Nanobody Substitutions at the Surface of dTDP-4-Dehydrorhamnose 3,5-Epimerase

The surface this nanobody covers is made of strands, an adjoining loop and a short helical stretch, and it offers both nonpolar side chains and exposed backbone. It belongs to dTDP-4-dehydrorhamnose 3,5-epimerase from an Actinomycetes bacterium. All structures and binding effects here are computed, not measured, and may be mistaken.

Target sequence: MNQEHSRMKIKPGPIEGTHVWQMPHFQDVRGSLKKAYVAGESGSFPVPFQMFEHFFTYSKKNVFRGVHFQGDPHGVSKIVSIVQGKATDFLLDFREDSATYGNLKIQGMNSENPVSIYIPIGVAHGYIALENETIMSYKFDGFFCANCDGGISGEVINDYLPIDFAATIRSERDMNLQRVDSFKYETSCKR

Starting nanobody sequence: QVKLEESGGGSVQAGGSLRLSCAASGHISGVINIGWFRQVPGKEREGVARIANVLKAPWYADSVRDRFTISQDNAKNTVYLQMNSLKLEDTAIYYCTLLMPGEENPYEQEIVWGQGTQVTVSS

Predicted structure:
């Protein structure tokens, strides 16, 4: 067995406070096993994380989701992992006090190299599915709040997509996200 | 191949101003940000200012905030650093930088460095 895949090795990402790792995984003649979360010292993250919601997205090829974050007062950090398929993941730093403010990070994700990303509050996230039946896992350190849920149009990252943004498949909500010209993102959030 | 051409360095008395320019040429699609680092001899390079390509918003190190202004001319692929109220501690070699996706692995990020231009502030 390849021992390299049996260890969680969390590395800082290039956007301040993000972290990236390969999920521990094992293969044999039956297929594979991937560990999506390991609590305690062997799977510890460098920051506290308490999972309140865990959900999956199922996407057809060329579906674009994003670019989203959940703002104050119900801000959410998240762990995003690829379960199946292939995707390009995008992180965009909206935190004005961050040393990486405004930076974009592009991350390739596929089921044979099963990457996970920790995304702090204030870093927006999106992805494009590169295959049918692409499944992404989301762990939220808080609850989804529709009033705090927001984002910016993915057209802003068109130059970094493998196809024109206009050709992507998107929800009506994602088609109506604000453009980058309105740099200040405001959300109102009440429970 | 990406190339960076810097200009505008020189000597100035404390309290004075200088304007640095950096023109980028070559294959620059995919640039994540463009900006400036500086280095005092014998010390590590530090970020000074940058403009992220996607958000078009500037970032400044705390030590230069309110004194330095970064701007760009997209038509010329040129970035400018206006340095006002210069202090002795601003003396350094200033490097223009681009943050780019990696040549062999676009999921890695690499910094392309200019040649550097000397800025000297005297009393």
């Amino acid at each position: 067995m390849n021992q390299e895949h049996s260890r969680m090795k969390i590395k800082p990402g290039p956007i301040e406070g993000t972290h990236v790792w390969q999920m521990p995984h094992f293969q044999d003649v039956r297929g594979s096993l991937k560990k999506a979360y390991v609590a305690g010292e062997s799977g510890s993250f460098p920051v506290p994380f308490q999972m309140f919601e865990h959900f999956f997205t199922y996407s057809k090829k060329n579906v674009f989701r994003g670019v989203h974050f959940q703002g104050d007062p119900h801000g959410v950090s998240k762990i995003v992992s690829i379960v199946q398929g292939k995707a390009t993941d995008f992180l965009l730093d909206f935190r004005e006090d961050s040393a990486t403010y405004g930076n974009l990070k592009i991350q390739g994700m596929n089921s044979e190299n099963p990457v996970s990303i920790y995304i702090p509050i204030g870093v927006a996230h999106g992805y494009i599915a590169l295959e049918n039946e692409t499944i992404m896992s989301y762990k939220f350190d808080g609850f989804f709040c529709a009033n705090c849920d927001g984002g910016i149009s993915g057209e802003v990252i068109n130059d970094y997509l493998p196809i024109d943004f206009a050709a992507t498949i998107r929800s009506e909500r994602d088609m109506n996200l604000q453009r980058v010209d309105s740099f200040k993102y405001e959300t109102s959030c009440k429970r | 191949q990406v190339k960076l051409e810097e200009s505008g360095g020189g000597s100035v008395q404390a309290g004075g101003s200088l304007r640095l320019s950096c023109a980028a040429s070559g294959h620059i699609s995919g640039v994540i940000n463009i900006g400036w680092f500086r280095q005092v001899p014998g010390k590590e390079r530090e970020g000074v200012a940058r403009i992220a390509n996607v958000l078009k918003a500037p970032w400044y190190a705390d030590s230069v905030r309110d004194r330095f202004t970064i701007s760009q001319d997209n038509a010329k692929n040129t970035v400018y650093l206006q340095m006002n109220s210069l202090k002795l501690e601003d003396t350094a070699i200033y490097y223009c930088t681009l943050l780019m996706p990696g040549e062999e692995n676009p999921y890695e990020q690499e910094i392309v460095w200019g040649q550097g231009t000397q800025v000297t502030v005297s009393s």

Residues are numbered sequentially along each chain, without an antibody numbering scheme. The binder's CDR1 lies against target N103, L104 and Y160. CDR2 reaches from the loop around target A99 to the helix bearing Y160, and CDR3 follows the strand from target L104 to G108. Each step is built on the current lead, initially the starting design, and compared with it.

Step 1. V54M replaces a CDR2 valine nestled among target L92, L104, V156, I157 and Y160. Per the model, binding moves sharply downward. No reliable pose emerges, so the new contacts are unknown. Methionine is also nonpolar, but its longer chain probably fits poorly in a hollow that suits compact, branched valine.

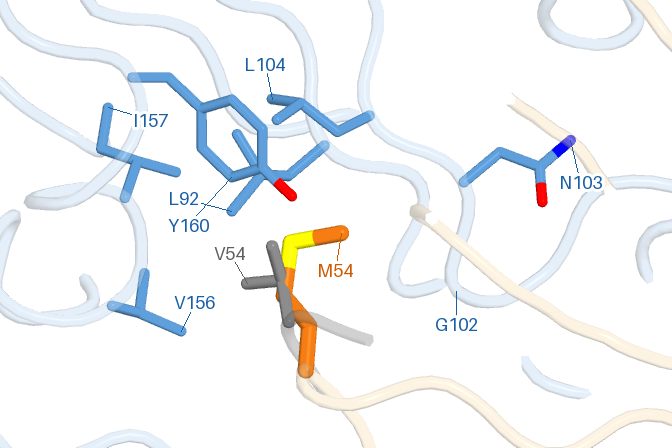
V54M near target L92, L104, V156, I157 and Y160, with the old side chain gray, the new one orange and target residues blue. Only one of the repeated predictions is pictured each time, with dashes for its possible hydrogen bonds; the text counts only contacts that most of the models share.

Step 2. A57Q changes a CDR2 alanine that rests against target Y101. Following this substitution, the binder is predicted to hold the target less tightly. Its placement becomes uncertain. A methyl group can sit close to an aromatic ring, whereas glutamine may need more room and a partner for its amide.

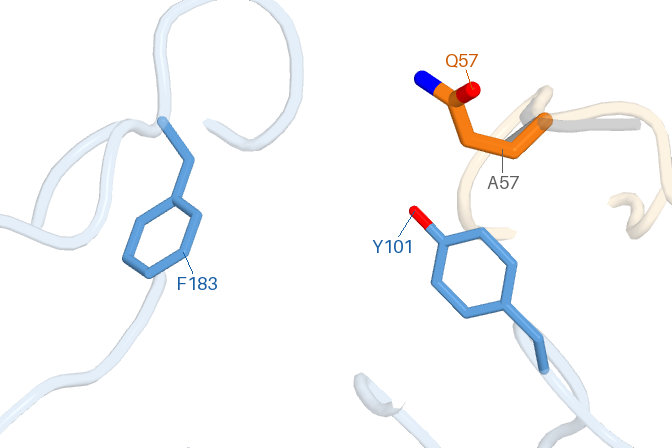
A57Q with target Y101 and F183.

Step 3. N53L/V54M alters the CDR2 asparagine that hydrogen-bonds to target Y160, along with the valine in the hollow. The computed call is that binding is down. The complex cannot be modelled with confidence. Leucine cannot make the side-chain hydrogen bonds of asparagine, but V54M already does harm alone, so the loss cannot be pinned on N53L.

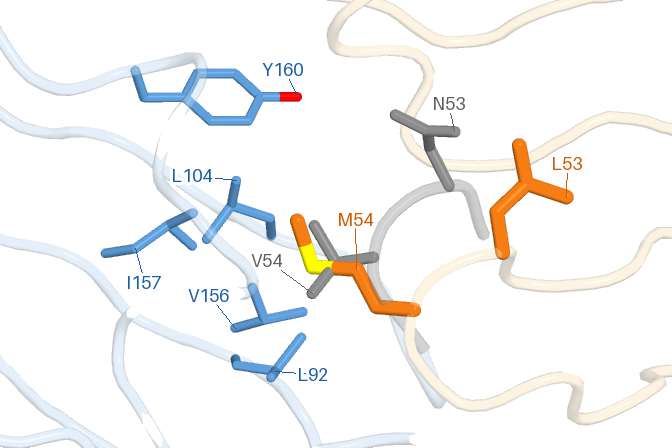
N53L/V54M with target L92, L104, V156, I157 and Y160.

Step 4. I32L/V54Q pairs the CDR1 isoleucine lying on target N103 and L104 with another change to binder V54. Under these substitutions, predicted affinity falls steeply. There is no dependable pose to inspect. Burying a polar amide among nonpolar side chains is a likely cost, although the different branching of leucine at 32 may contribute.

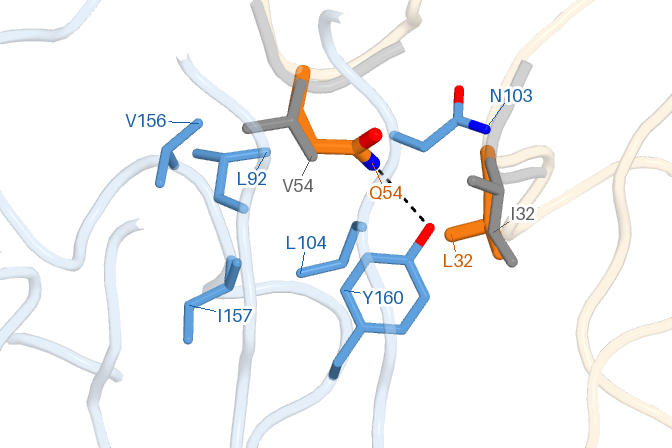
I32L/V54Q with target L92, N103, L104, V156 and Y160.

Step 5. I32V/W59T shortens the same isoleucine and replaces a CDR2 tryptophan that touches target A99 and hydrogen-bonds to the backbone of S98. Should the binder carry both, its affinity is expected to drop greatly. The model settles on no clear arrangement. Both side chains shrink, plausibly leaving gaps, and threonine is probably too short to reach target S98.

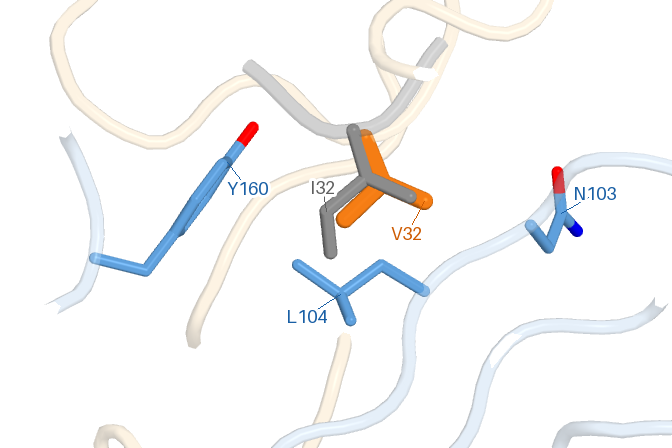
I32V with target N103, L104 and Y160.

Step 6. A52V/Y107F changes a CDR2 alanine against target G102 and a CDR3 tyrosine that lies along target I106, Q107 and G108, with a backbone hydrogen bond to K105. Introduced together, they are a predicted setback for binding. Binder V52 still meets target G102, while F107 keeps the strand contacts and adds T88 but lacks the bond to K105. Binder I32 and R50 gain contacts, yet I32 leaves target N103, L55 leaves L92 and A57 leaves Y101. The bulkier valine may displace CDR2, though the pair cannot be separated.

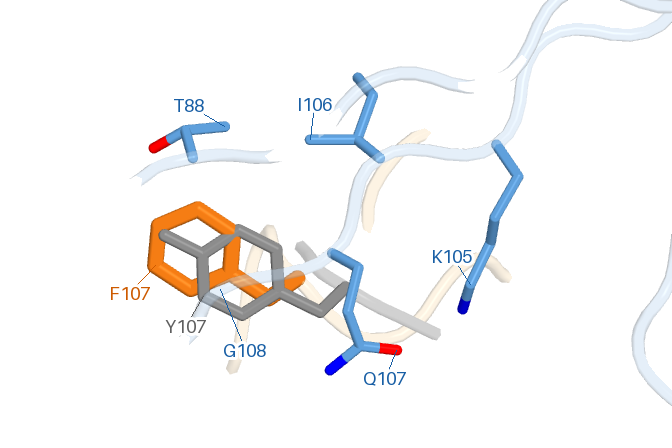
Y107F with target T88, K105, I106, Q107 and G108.

Step 7. L55F replaces the CDR2 leucine that meets target L92, F94 and G102. In the model, binding moves downward. Phenylalanine retains those neighbors and adds target Y101, so the contacts do not explain the decline. A rigid ring may simply fit less comfortably than leucine.

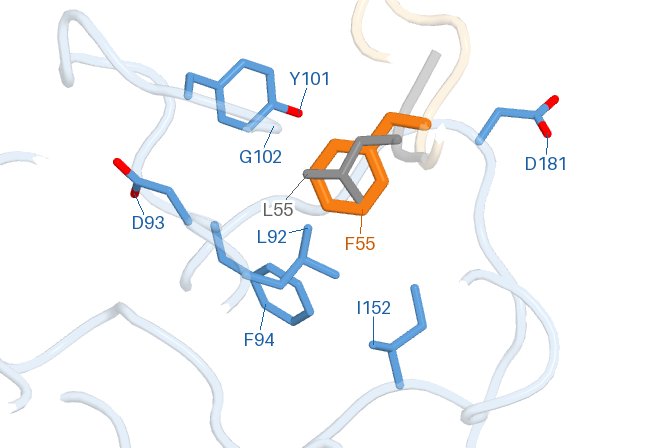
L55F with target L92, F94, Y101 and G102.

Step 8. V54A/L55A trims the neighboring CDR2 side chains that cover the nonpolar patch around target L92. After this change, the binder is predicted to bind far less tightly, and no trustworthy pose remains. Alanines probably bury too little of the patch. Together with steps 1 and 7, this suggests that the site is sensitive to both added and lost bulk.

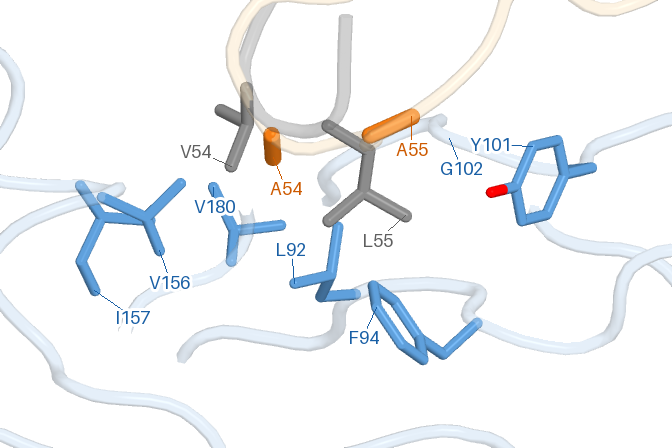
V54A/L55A with target L92, F94, V156 and I157.

Step 9. G30Y/L55M/P58A changes a CDR1 glycine that grazes target Y160, the leucine beside target F94, and a CDR2 proline at the edge of target Y101. The prediction here is that binding is down. The binder's position is unresolved. Replacing glycine and proline alters backbone freedom and could reshape the loops, but no single substitution can be blamed.

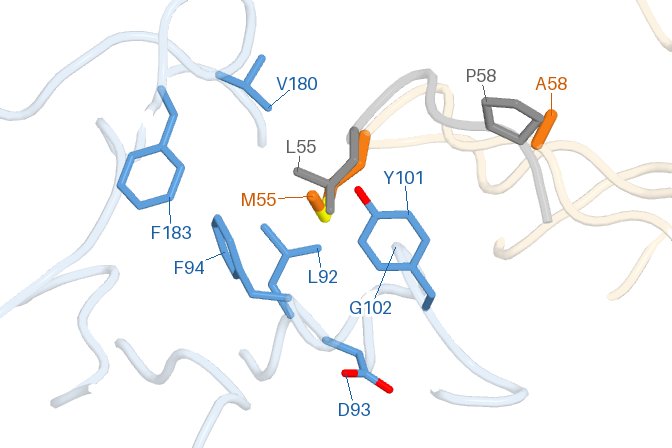
L55M/P58A with target L92, F94, Y101 and F183.

Step 10. V31A/V54Y/Y107N touches all three CDRs: V31 hydrogen-bonds through backbone to target Y160, V54 fills the hollow, and Y107 covers the strand around target Q107. With these substitutions, modelled affinity goes down. No convincing complex forms in the calculation. Tyrosine is probably too large for the hollow, and asparagine offers the strand less surface than a ring does.

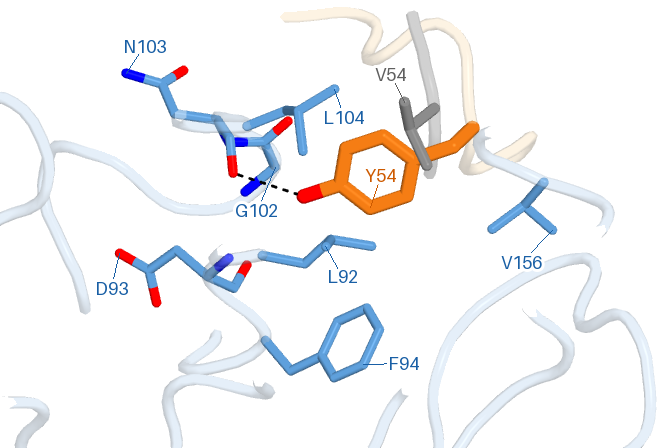
V54Y with target L92, F94, L104 and V156.

Step 11. A52K/L55P/L99I replaces the alanine against target G102, the leucine on the nonpolar patch, and a CDR3 leucine that brushes target N103. If the binder carries all three, its affinity is predicted to fall markedly. The pose is again unreliable. Lysine brings length and charge to a close approach, and proline constrains the backbone, so either could disrupt CDR2. The current lead is still the starting design.

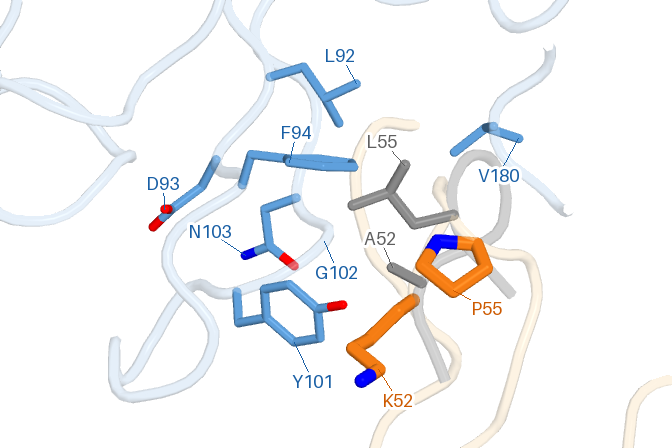
A52K/L55P with target L92, F94, G102 and N103.

Step 12. G30W puts a large ring system where glycine only skims target Y160. In this binder it is a roughly neutral change for predicted binding. Tryptophan now lies against target Y160, while binder L55 loses touch with target L92. Position 30 appears to have room for bulk, but the gain and loss may cancel, and the substitution is not kept.

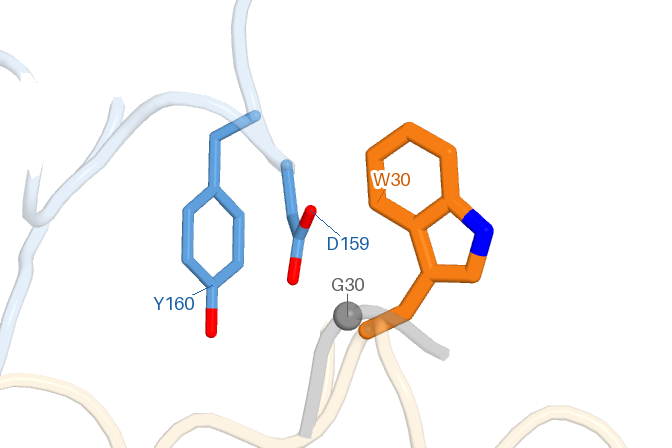
G30W with target D159 and Y160.

Step 13. P106I replaces a CDR3 proline that has no lasting contact with the target. According to the model, binding moves strongly upward, and this becomes the current lead. The new isoleucine makes only glancing contact with the target's own I106. However, binder Y107 gains a hydrogen bond to target T88, and R50 gains bonds to target N103 and the Y101 backbone, while I32 loses N103. The benefit is probably indirect: removing proline may let CDR3 settle more favorably.

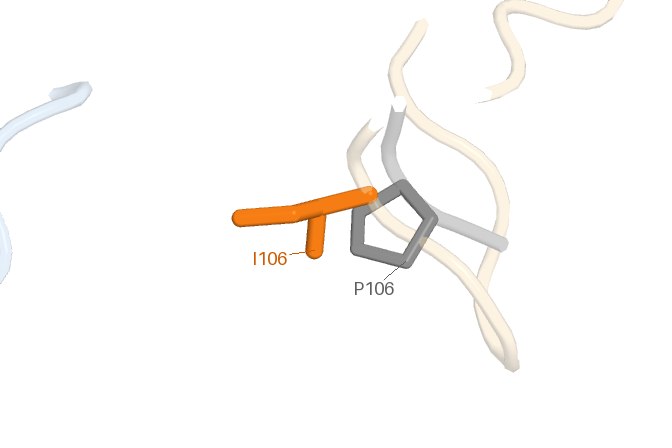
P106I, with no target residue near enough to be drawn.

Step 14. G30R/G102N/I111T changes the glycine near target Y160 and two CDR3 residues that make no steady target contact. Following these substitutions, the binder is expected to bind more tightly, and all three join P106I in the current lead. Binder R30 rests on target Y160 and hydrogen-bonds to the D159 backbone, while N102 and T111 stay clear. Binder I32 regains target N103, and R50 loses its recently gained bonds. Arginine's long stem and polar tip suit this helix, but the CDR3 changes may also help through loop shape.

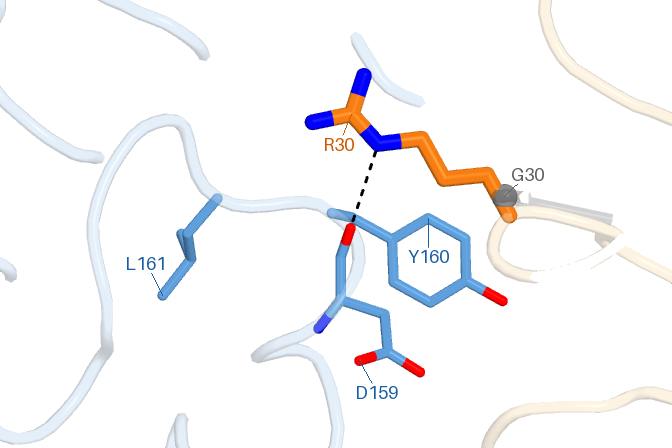
G30R with target D159, Y160 and L161.

Step 15. R30L/L55M/I106R replaces the arginine bonded to target D159, the leucine on the nonpolar patch, and the isoleucine near target I106. The model's call is that binding is down, so the current lead stands. Binder L30 touches target D159 and Y160, trading the D159 bond for a backbone bond to Y160. Binder M55 extends to target Y101 and V180, and R106 bonds to the Y160 backbone. Meanwhile binder N53, V54 and P58 lose target Y160, I157 and F183, respectively. The new contacts may come at the expense of CDR2's fit.

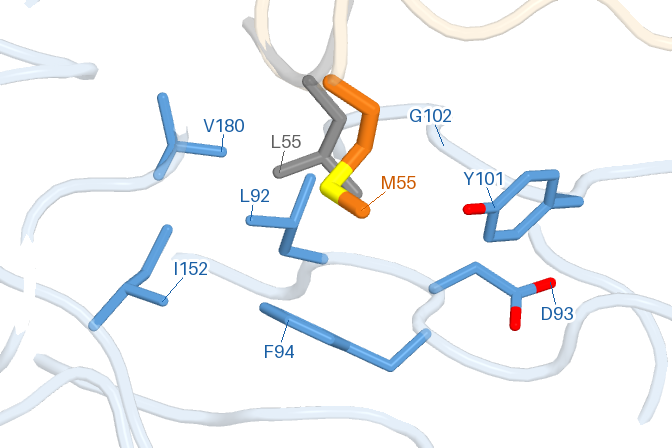
L55M with target L92, F94, Y101, G102 and V180.

Step 16. Y107W enlarges the CDR3 tyrosine that lies along target I106 to G108 and hydrogen-bonds to T88 and K105. Under this substitution, computed affinity holds about steady, and it is not carried forward. Tryptophan gives up those contacts for target K11, and binder P58 loses target F183. The ring seems to find another resting place, though the contacts do not explain why so large a change costs so little.

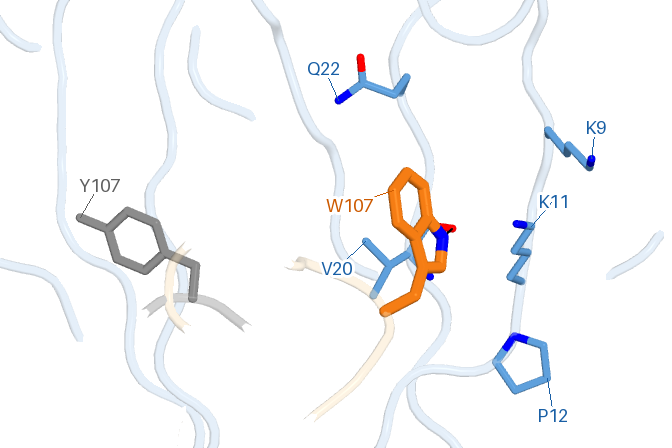
Y107W, with the old binder laid onto the new pose, near target K9, K11, P12, V20 and Q22.

Step 17. A52S/K56R changes the alanine against target G102 and a CDR2 lysine that just reaches target F183. Should the binder carry this pair, its predicted affinity rises, and it becomes the current lead. Binder S52 adds a hydrogen bond to the target G102 backbone, and R56 lies against target D181. Binder R50, L55 and W59 all gain contact with target Y101, although N53 loses its bond to Y160 and V54 leaves I157. Serine probably supplies a donor with little added bulk, and arginine may suit its acidic neighbor, but neither is tested alone.

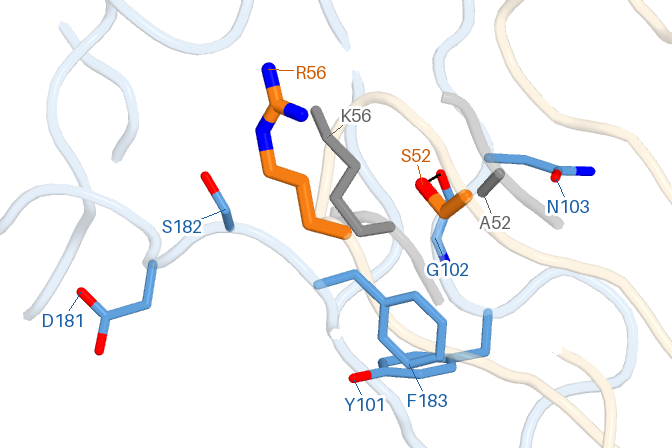
A52S/K56R with target Y101, G102, N103, D181 and F183.

The best design overall carries G30R/A52S/K56R/G102N/P106I/I111T. It is predicted to bind far better than the starting design, with a confidently modelled interface.

Final nanobody sequence: QVKLEESGGGSVQAGGSLRLSCAASGHISRVINIGWFRQVPGKEREGVARISNVLRAPWYADSVRDRFTISQDNAKNTVYLQMNSLKLEDTAIYYCTLLMPNEENIYEQETVWGQGTQVTVSS

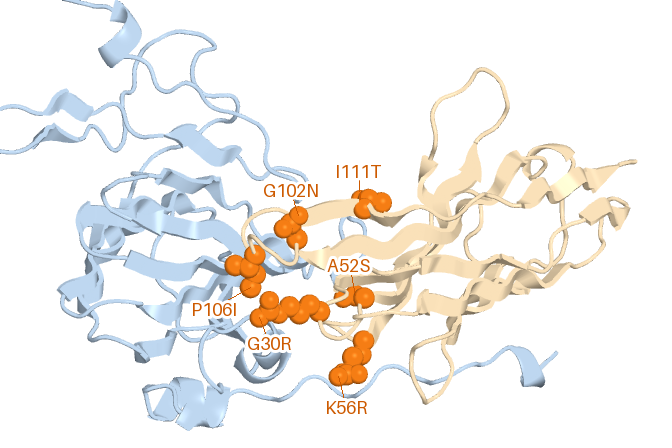
The final complex, with the target pale blue, the binder pale orange and side chains that differ from the start as orange spheres.

For this target, the predictions favor a closely fitted nonpolar center: binder V54 in the hollow formed by target L92, L104, V156 and Y160, with L55 beside it on L92 and F94. Around these, they favor small residues at binder 52 and 57, and retaining I32 and W59. Binder N33, R50, S52, W59 and Q109 supply hydrogen bonds along target S98 to L104, largely to backbone. Arginines at binder 30 and 56 appear to suit the rim near target D159 and D181, though each arrives with other substitutions.

In CDR3, the clearest predicted gain comes from isoleucine in place of proline at binder 106, next to an aromatic residue at 107. The predictions argue against resizing V54 or L55, making position 54 polar, or crowding 52 and 57, and they give no reason to choose a side chain merely because it touches more of the target.